# Mutational analysis of a minibinder against HypA

The target was the hydrogenase maturation factor HypA from Chloroflexota.

Target sequence: MISNPRMRELAAIQSILTKALLQARESNAKRIKSLRVALGEISELDRDSIQKHWDELSRGTPAERAQLHFRLIHAEVQCMACFKKYHPLDGKIHCPHCGSYGAKVLSGEEFYLEAIELDDE

Starting binder sequence: QNVRFDSLTDAEIIRLFYILIEARAEKRGISEEEVIEEFEEVYNSMSPEDQEEFLEAFREFVAQ

Modelled complex:
């Protein structure tokens, strides 16, 4: 079942915030200067909405005012009927080679914290 | 308290939220209980469907 996009975006942001705070705590850092987030092209997460909610949810934490940088991950799927790989145009999963609608996502649905930059001073 | 992100139980999800609660309490100079109450008020205002979707999605994203 397709989740409510607002709940998924809230959960996504909370997940990277929690991971960043854990890493900062383990490094005894008092502030996080920036975060790099891997974001899949077809993740169904809106980049502008993530940035907006990040500003709200990071407030009152060591990650407040930290810069949020995205690295976009190219989408690729594999047809499960003919096994050819293709880039889904406009999120469409109709195989351009055989017409099948069954595809396995190989990349493009990612959302994870890739790195943080700590402010040691 | 090392946390493995590849498979998480409900209890482990709650522990990850505790990290956030602790950070907010320290930064804002308020008690953890007060932060927990604020979170619970927001969470309990959600429909049961939204609560389930939030937790399921959080588990999914934390595992990445």
């Amino acid at each position: 079942m397709i989740s409510n996009p607002r709940m998924r975006e809230l959960a996504a942001i909370q997940s990277i915030l929690t991971k960043a705070l854990l890493q900062a705590r383990e490094s005894n850092a008092k502030r996080i200067k920036s975060l790099r987030v891997a974001l899949g092209e077809i993740s169904e997460l809106d980049r502008d909405s993530i940035q907006k909610h990040w500003d709200e949810l990071s407030r009152g934490t060591p990650a407040e005012r930290a810069q949020l940088h995205f690295r976009l991950i190219h989408a690729e799927v594999q047809c499960m009927a003919c096994f050819k790989k293709y880039h889904p145009l406009d999120g469409k999963i109709h195989c351009p080679h055989c017409g099948s609608y069954g595809a396995k996502v190989l990349s493009g649905e990612e959302f994870y914290l890739e790195a943080i930059e700590l402010d040691d001073e | 308290q090392n946390v493995r992100f590849d498979s998480l139980t409900d209890a482990e999800i709650i522990r990850l939220f505790y990290i956030l609660i602790e950070a907010r309490a320290e930064k804002r100079g308020i008690s953890e209980e007060e932060v927990i109450e604020e979170f619970e008020e927001v969470y309990n205002s959600m429909s049961p469907e939204d609560q389930e979707e939030f937790l399921e999605a959080f588990r999914e994203f934390v595992a990445q």

All structures and effects on binding described here were computed, and confirming them would take experiments.

## Arg24→Gly/Met46→Ile

Arg24→Gly/Met46→Ile left predicted binding essentially unchanged, so the starting design remained the current lead. In binder helix 1, Arg24 had hydrogen-bonded to the backbone of HypA Leu57 and rested against Thr61, whereas glycine only grazed the target. The binder's loop residue 46 also lost most of its contact with HypA Met7. The contacts did not explain why these losses were tolerated.

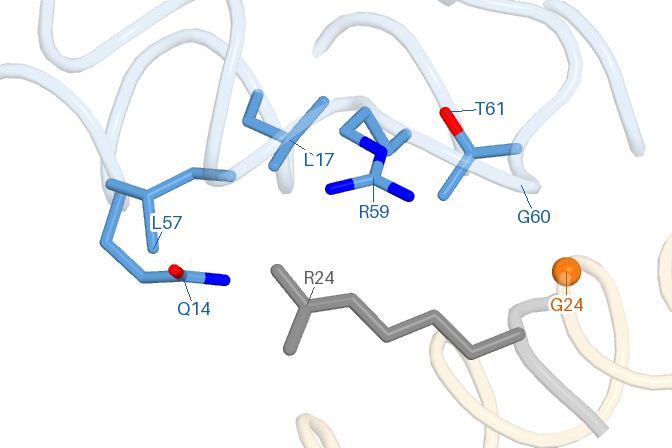
Arg24→Gly near HypA Leu57, Gly60 and Thr61, with the old side chain in gray, the new residue in orange and target residues in blue. Dashes in these pictures mark polar contacts in a single prediction; the text goes by what most predictions agree on, which may be fewer bonds.

## Asp50→Met

The Asp50→Met variant scored level with the current lead and was not kept. Both side chains at this helix 3 position lay against HypA Met7, suggesting that a more hydrophobic residue added little to the existing contact.

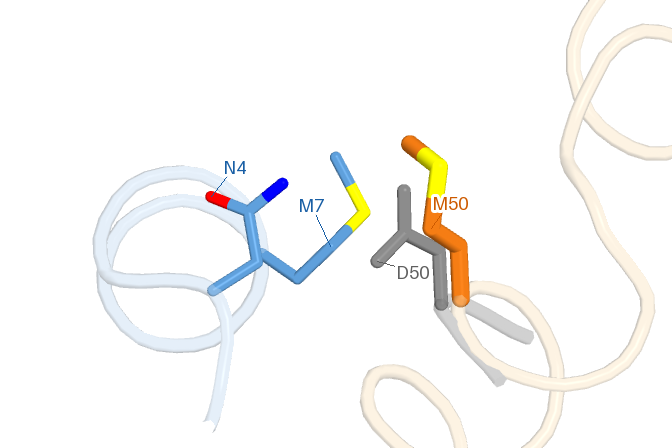
Asp50→Met beside HypA Asn4 and Met7.

## Phe39→Trp

Phe39→Trp improved predicted binding and became the current lead. Phenylalanine in helix 2 had made no consistent target contact, and the larger indole just reached HypA Gln14. Binder Leu20 gained contact with HypA Leu21, while binder Ala57 lost HypA Arg8. With so little direct contact, the benefit may have come from adjusted packing of the binder's helices.

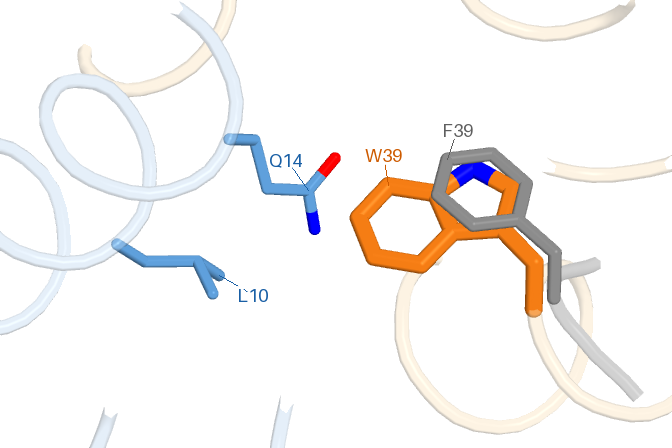
Phe39→Trp with HypA Leu10 and Gln14.

## Leu20→Ser/Met46→Phe/Val62→Trp

Leu20→Ser/Met46→Phe/Val62→Trp outperformed the current lead in silico and was carried forward. Near the end of helix 3, Trp62 kept valine's contact with HypA Ser15 and its backbone hydrogen bond to Lys19, and also spread across the target's Thr18, Lys19 and Leu22. Binder Phe46 reached HypA Leu10 as well as Met7. In helix 1, Ser20 gave up leucine's packing against HypA Leu17, Thr18 and Leu21. The broader aromatic contacts plausibly outweighed that loss, although no mutation was tested alone.

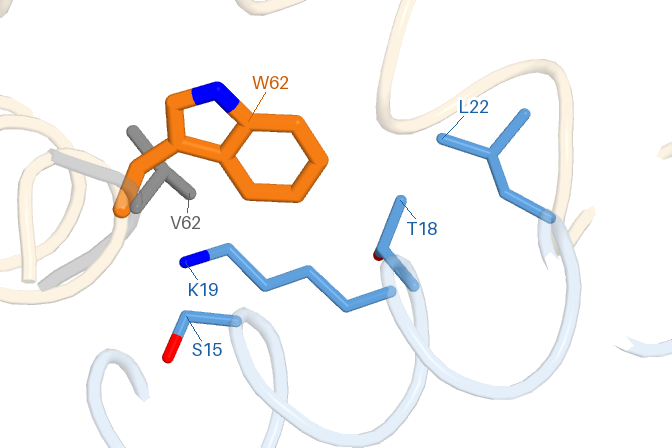
Val62→Trp with HypA Ser15, Thr18, Lys19 and Leu22.

## Lys27→Phe/Val42→Met

Lys27→Phe/Val42→Met was predicted to stabilize the complex, and both mutations were retained. Lys27 in binder helix 1 had lain along the HypA loop at Gly60 and Thr61. Phenylalanine kept these contacts and added the target's Arg31 and Pro62, while Met42 in helix 2, like valine, had no lasting target partner. A flat ring suits proline and arginine surfaces, but a contribution from methionine within the binder could not be excluded.

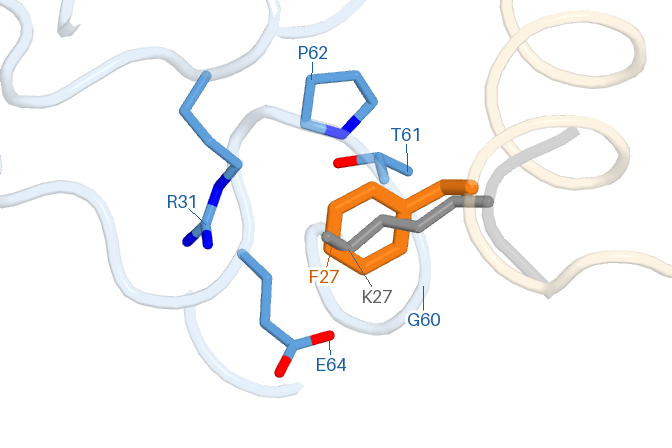
Lys27→Phe with HypA Arg31, Gly60, Thr61 and Pro62.

## Arg15→Ser/Phe17→Ile/Arg28→Gln

Predicted binding was about the same with Arg15→Ser/Phe17→Ile/Arg28→Gln, and these helix 1 mutations were dropped. Position 15 stayed off the interface, Ile17 preserved contact with HypA Gln14, and Gln28 lost HypA Gly60. The target's Gln14 exchanged a hydrogen bond with binder Ser20 for one with Trp39, so gains and losses may have balanced.

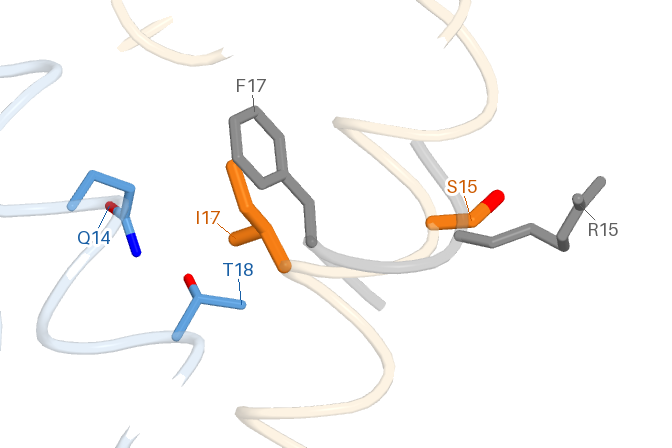
Phe17→Ile and Arg15→Ser with HypA Gln14 and Thr18.

## Arg28→Gln/Phe61→Ser

Arg28→Gln/Phe61→Ser scored far below the current lead. Phe61 in binder helix 3 had nestled among HypA Arg8, Ala11, Ala12, Leu45 and Phe111. Serine retained only Ala12 from that group and hydrogen-bonded to the target's Ser15, while binder Gln28 still touched HypA Gly60. Lost nonpolar packing was the most visible change, but this pair could not establish it as the cause.

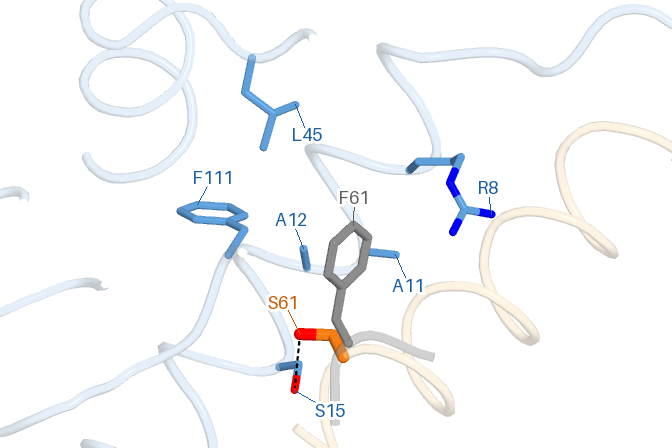
Phe61→Ser with HypA Arg8, Ala12, Ser15, Leu45 and Phe111.

## Asp6→Glu/Arg28→Gln/Trp62→Phe

Asp6→Glu/Arg28→Gln/Trp62→Phe reduced predicted binding. Binder loop position 6 remained outside the interface, and Gln28 added a hydrogen bond to the HypA Gly60 backbone. Phe62 met HypA Ser15, Thr18 and Lys19, as tryptophan did in the current lead. The smaller ring may have covered them less fully, though the contacts gave no clear explanation.

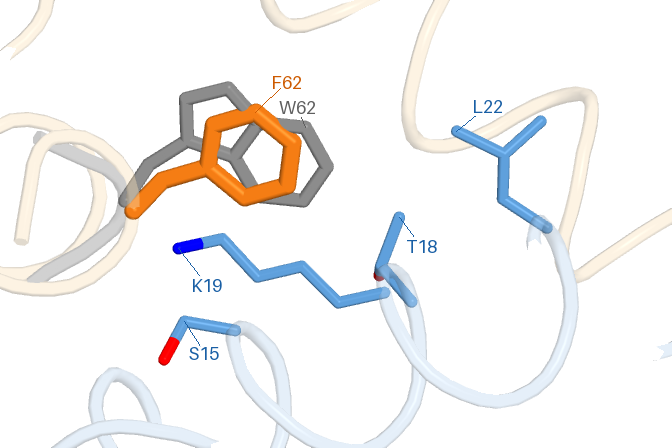
Trp62→Phe with HypA Ser15, Thr18, Lys19 and Leu22.

## Asp10→Asn/Glu38→Gln

Asp10→Asn/Glu38→Gln underperformed in silico. Neither binder position, in a loop and helix 2 respectively, engaged the target before or after, although binder Glu53 lost a hydrogen bond to HypA Ser3. Removing negative charge may have affected the binder's fold or its longer-range attraction to basic target residues.

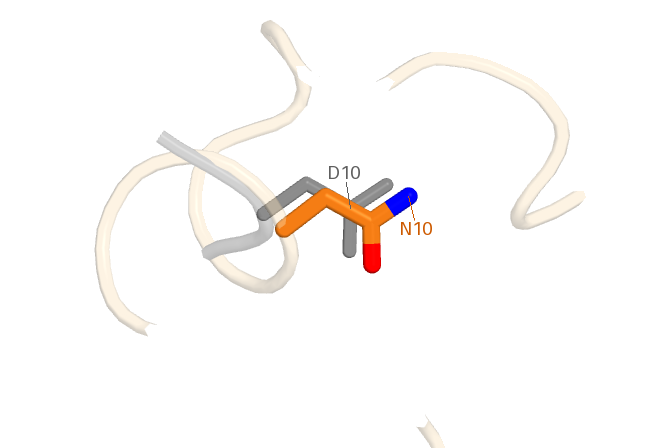
Asp10→Asn, with no HypA residue near enough to be shown.

## Arg28→His/Phe54→Met

Arg28→His/Phe54→Met was predicted to impair binding severely. Binder His28 maintained contact with HypA Gly60. Phe54 in helix 3 had spanned HypA Met7, Leu10, Ala11 and Gln14, whereas methionine reached only Met7 and Leu10. A flexible chain probably covered this helical face less well than a ring, although the mutations were not separated.

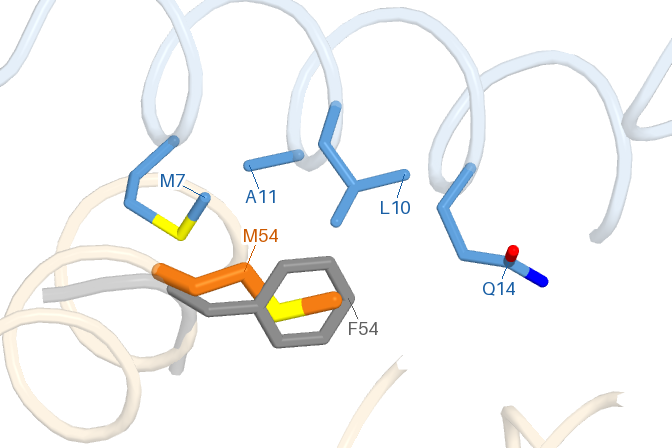
Phe54→Met with HypA Met7, Leu10, Ala11 and Gln14.

## Phe17→His/Asp50→Tyr

Predicted binding fell sharply with Phe17→His/Asp50→Tyr. Binder His17 still touched HypA Gln14, and Tyr50 preserved the hydrogen bond to HypA Asn4 and the contact with Met7 while adding packing against Asn4. Binder Ser20 lost its hydrogen bond to HypA Gln14, but these modest changes did not account for so large a drop.

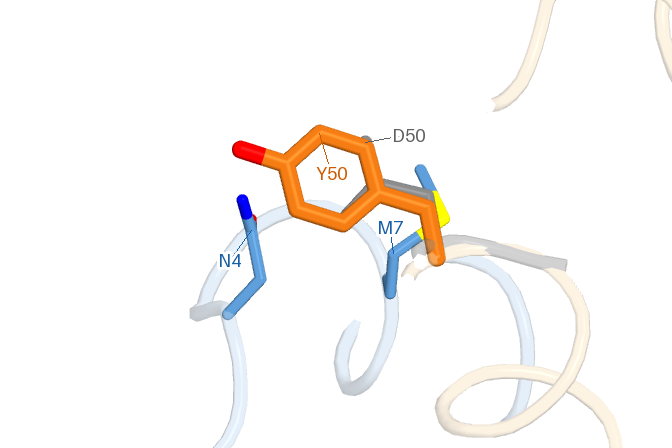
Asp50→Tyr beside HypA Asn4 and Met7.

## Arg28→Asn

Arg28→Asn alone was predicted to destabilize the complex. Arginine's packing against HypA Gly60 gave way to a hydrogen bond with that residue's backbone. Such bonds often gain little because they replace bonds to water. However, an earlier Gln28 variant had lost the same packing without penalty, so the cause remained uncertain.

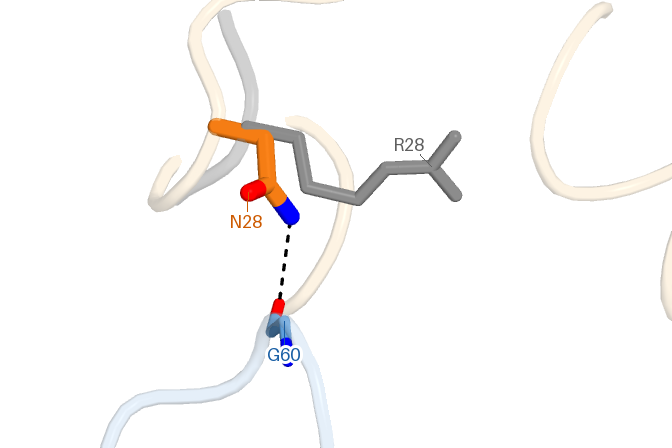
Arg28→Asn beside HypA Gly60.

## Phe54→Tyr

Phe54→Tyr scored below the current lead. Tyrosine retained the contacts with HypA Met7, Leu10, Ala11 and Gln14, but binder helix 1 lost hydrogen bonds to the target's Gln14 and Leu57 and packing against its Leu21. Accommodating a hydroxyl at this largely nonpolar site may have shifted the neighbouring interface.

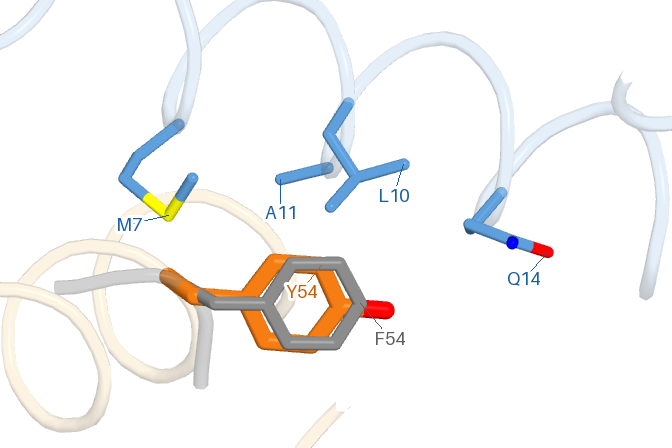
Phe54→Tyr with HypA Met7, Leu10, Ala11 and Gln14.

## Phe17→His/Ala23→Leu

With Phe17→His/Ala23→Leu, predicted binding was reduced. In helix 1, Leu23 extended alanine's contact with HypA Leu21 to Leu22 and Arg25. However, binder His17 lost contact with HypA Gln14, Ser20 lost its hydrogen bond to the same residue, and binder Phe27 parted from HypA Arg31. Either added bulk at position 23 or added polarity at 17 could have unsettled the helix.

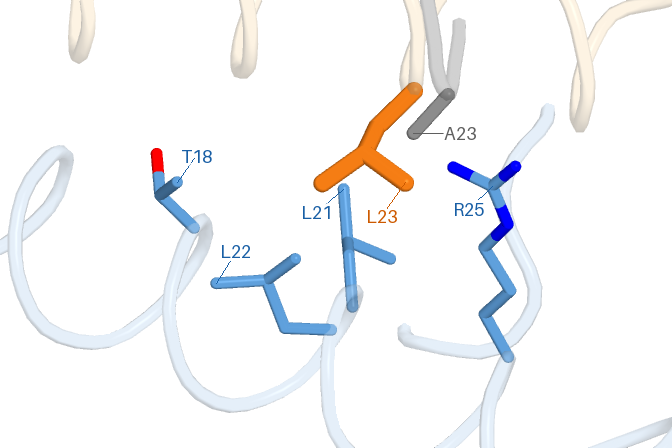
Ala23→Leu with HypA Leu21, Leu22 and Arg25, the previous binder superimposed on the new pose.

## Glu22→Trp/Phe54→Ile

Glu22→Trp/Phe54→Ile underperformed by a wide margin in silico. Glu22 in binder helix 1 had formed a salt bridge with HypA Arg25, and tryptophan found no stable partner. Binder Ile54, like methionine before it, lost HypA Ala11 and Gln14. Both the missing charge pair and the missing ring may have contributed.

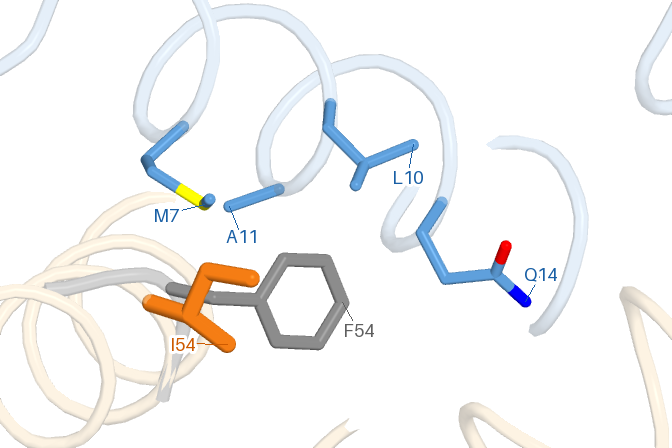
Phe54→Ile with HypA Met7, Leu10, Ala11 and Gln14.

## Leu16→His

Leu16→His made no appreciable difference to predicted binding and was not adopted. Both residues merely brushed HypA Thr18, consistent with a peripheral role for this helix 1 position.

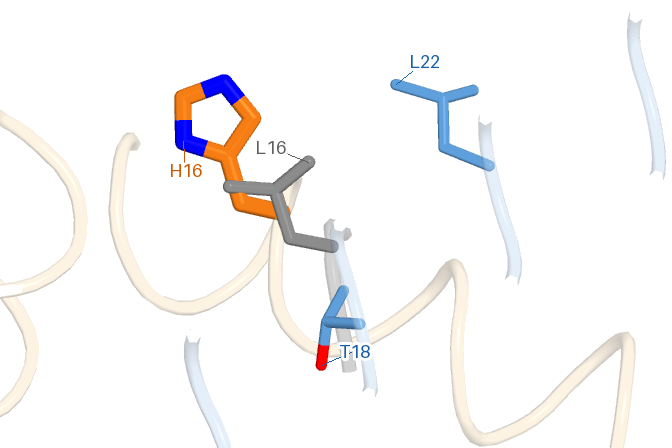
Leu16→His near HypA Thr18 and Leu22.

## Ala23→Val/Trp62→Gln

Ala23→Val/Trp62→Gln was predicted to impair binding. Binder Val23 kept HypA Leu21 and added HypA Pro62. Binder Gln62 formed hydrogen bonds with the target's Ser15 but surrendered tryptophan's packing against Thr18 and Lys19. The polar contacts may not have compensated for the indole surface, though valine could also have carried a cost.

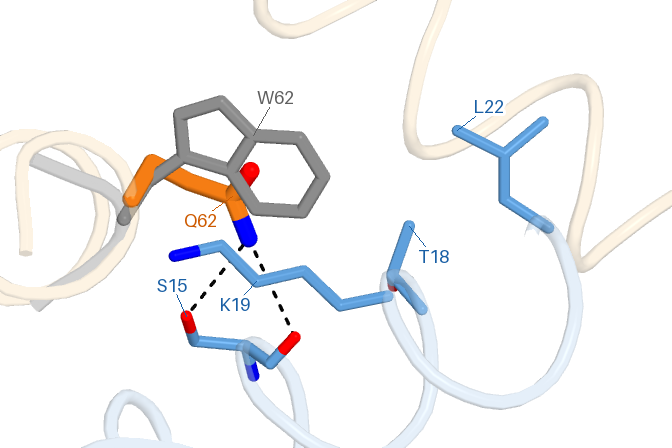
Trp62→Gln with HypA Ser15, Thr18, Lys19 and Leu22.

## Arg28→Asn/Phe61→Tyr/Trp62→Glu

Arg28→Asn/Phe61→Tyr/Trp62→Glu greatly reduced predicted binding. Binder Glu62 kept only the backbone hydrogen bond to HypA Lys19. Tyr61 held most of phenylalanine's contacts but lost HypA Arg8, and Asn28 scarcely reached HypA Gly60. Lost packing at position 62 probably compounded the penalty already seen for Asn28 alone.

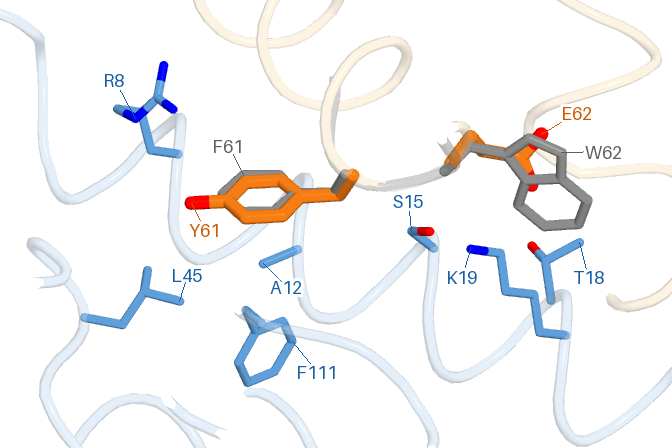
Phe61→Tyr and Trp62→Glu with HypA Arg8, Ala12, Thr18, Lys19 and Phe111.

## Tyr43→Phe/Phe61→Ser

Tyr43→Phe/Phe61→Ser scored above the current lead and replaced it. Position 43 in helix 2 had no persistent target contact with either residue. Ser61 again traded most of the ring's packing for a hydrogen bond to HypA Ser15, and binder Trp62 exchanged packing against that serine for a backbone hydrogen bond. Ser61 had made the same contacts in the much poorer Arg28→Gln variant, so they did not explain the reversal. Its effect may have depended on the accompanying mutation, with Phe43 perhaps improving the binder's internal packing.

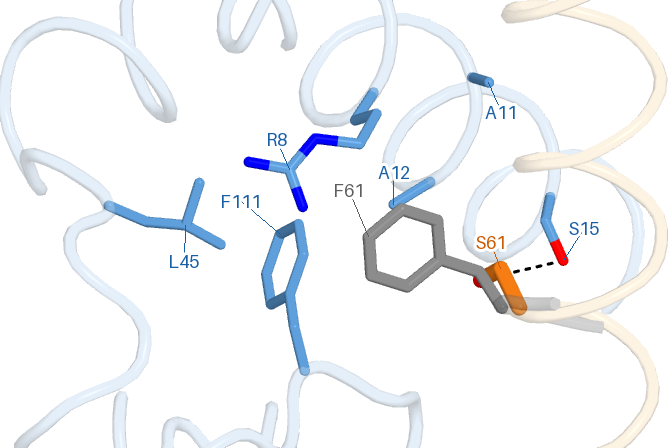
Phe61→Ser with HypA Arg8, Ala12, Ser15, Leu45 and Phe111.

## Final design and predicted preferences of HypA

The best design carried Leu20→Ser/Lys27→Phe/Phe39→Trp/Val42→Met/Tyr43→Phe/Met46→Phe/Phe61→Ser/Val62→Trp. It far outperformed the starting binder in silico, and its interface was modelled with confidence.

Final binder sequence: QNVRFDSLTDAEIIRLFYISIEARAEFRGISEEEVIEEWEEMFNSFSPEDQEEFLEAFRESWAQ

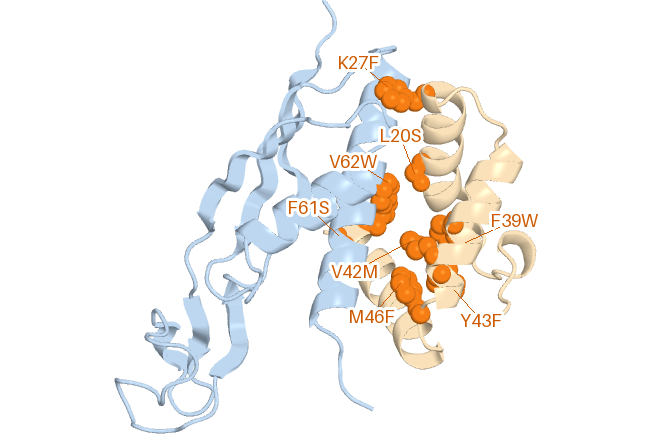
The final complex, with HypA in pale blue, the binder in pale orange and side chains that differ from the start as orange spheres.

The predictions favored aromatic coverage of the HypA helix running from Met7 to Leu22, with binder Phe46 and Phe54 toward one end, Phe58 in the middle and Trp62 at the other. Binder Phe27 covered the target loop from Gly60 to Pro62, with Arg28 alongside. Polar links joined binder Ser20, Glu22, Glu53 and Ser61 to HypA Gln14, Arg25, Arg8 and Ser15 respectively, although their individual value was not established. Binder Trp39 was favored despite little direct contact, and serine at position 61 was favored in only one of its two combinations.

The predictions argued most directly against tyrosine at binder position 54 and asparagine at 28, each tested alone. Evidence from combined mutations also discouraged aliphatic residues at 54, smaller or polar replacements for Trp62, larger residues at 23, histidine at 17, and neutralizing Asp10 and Glu38 together.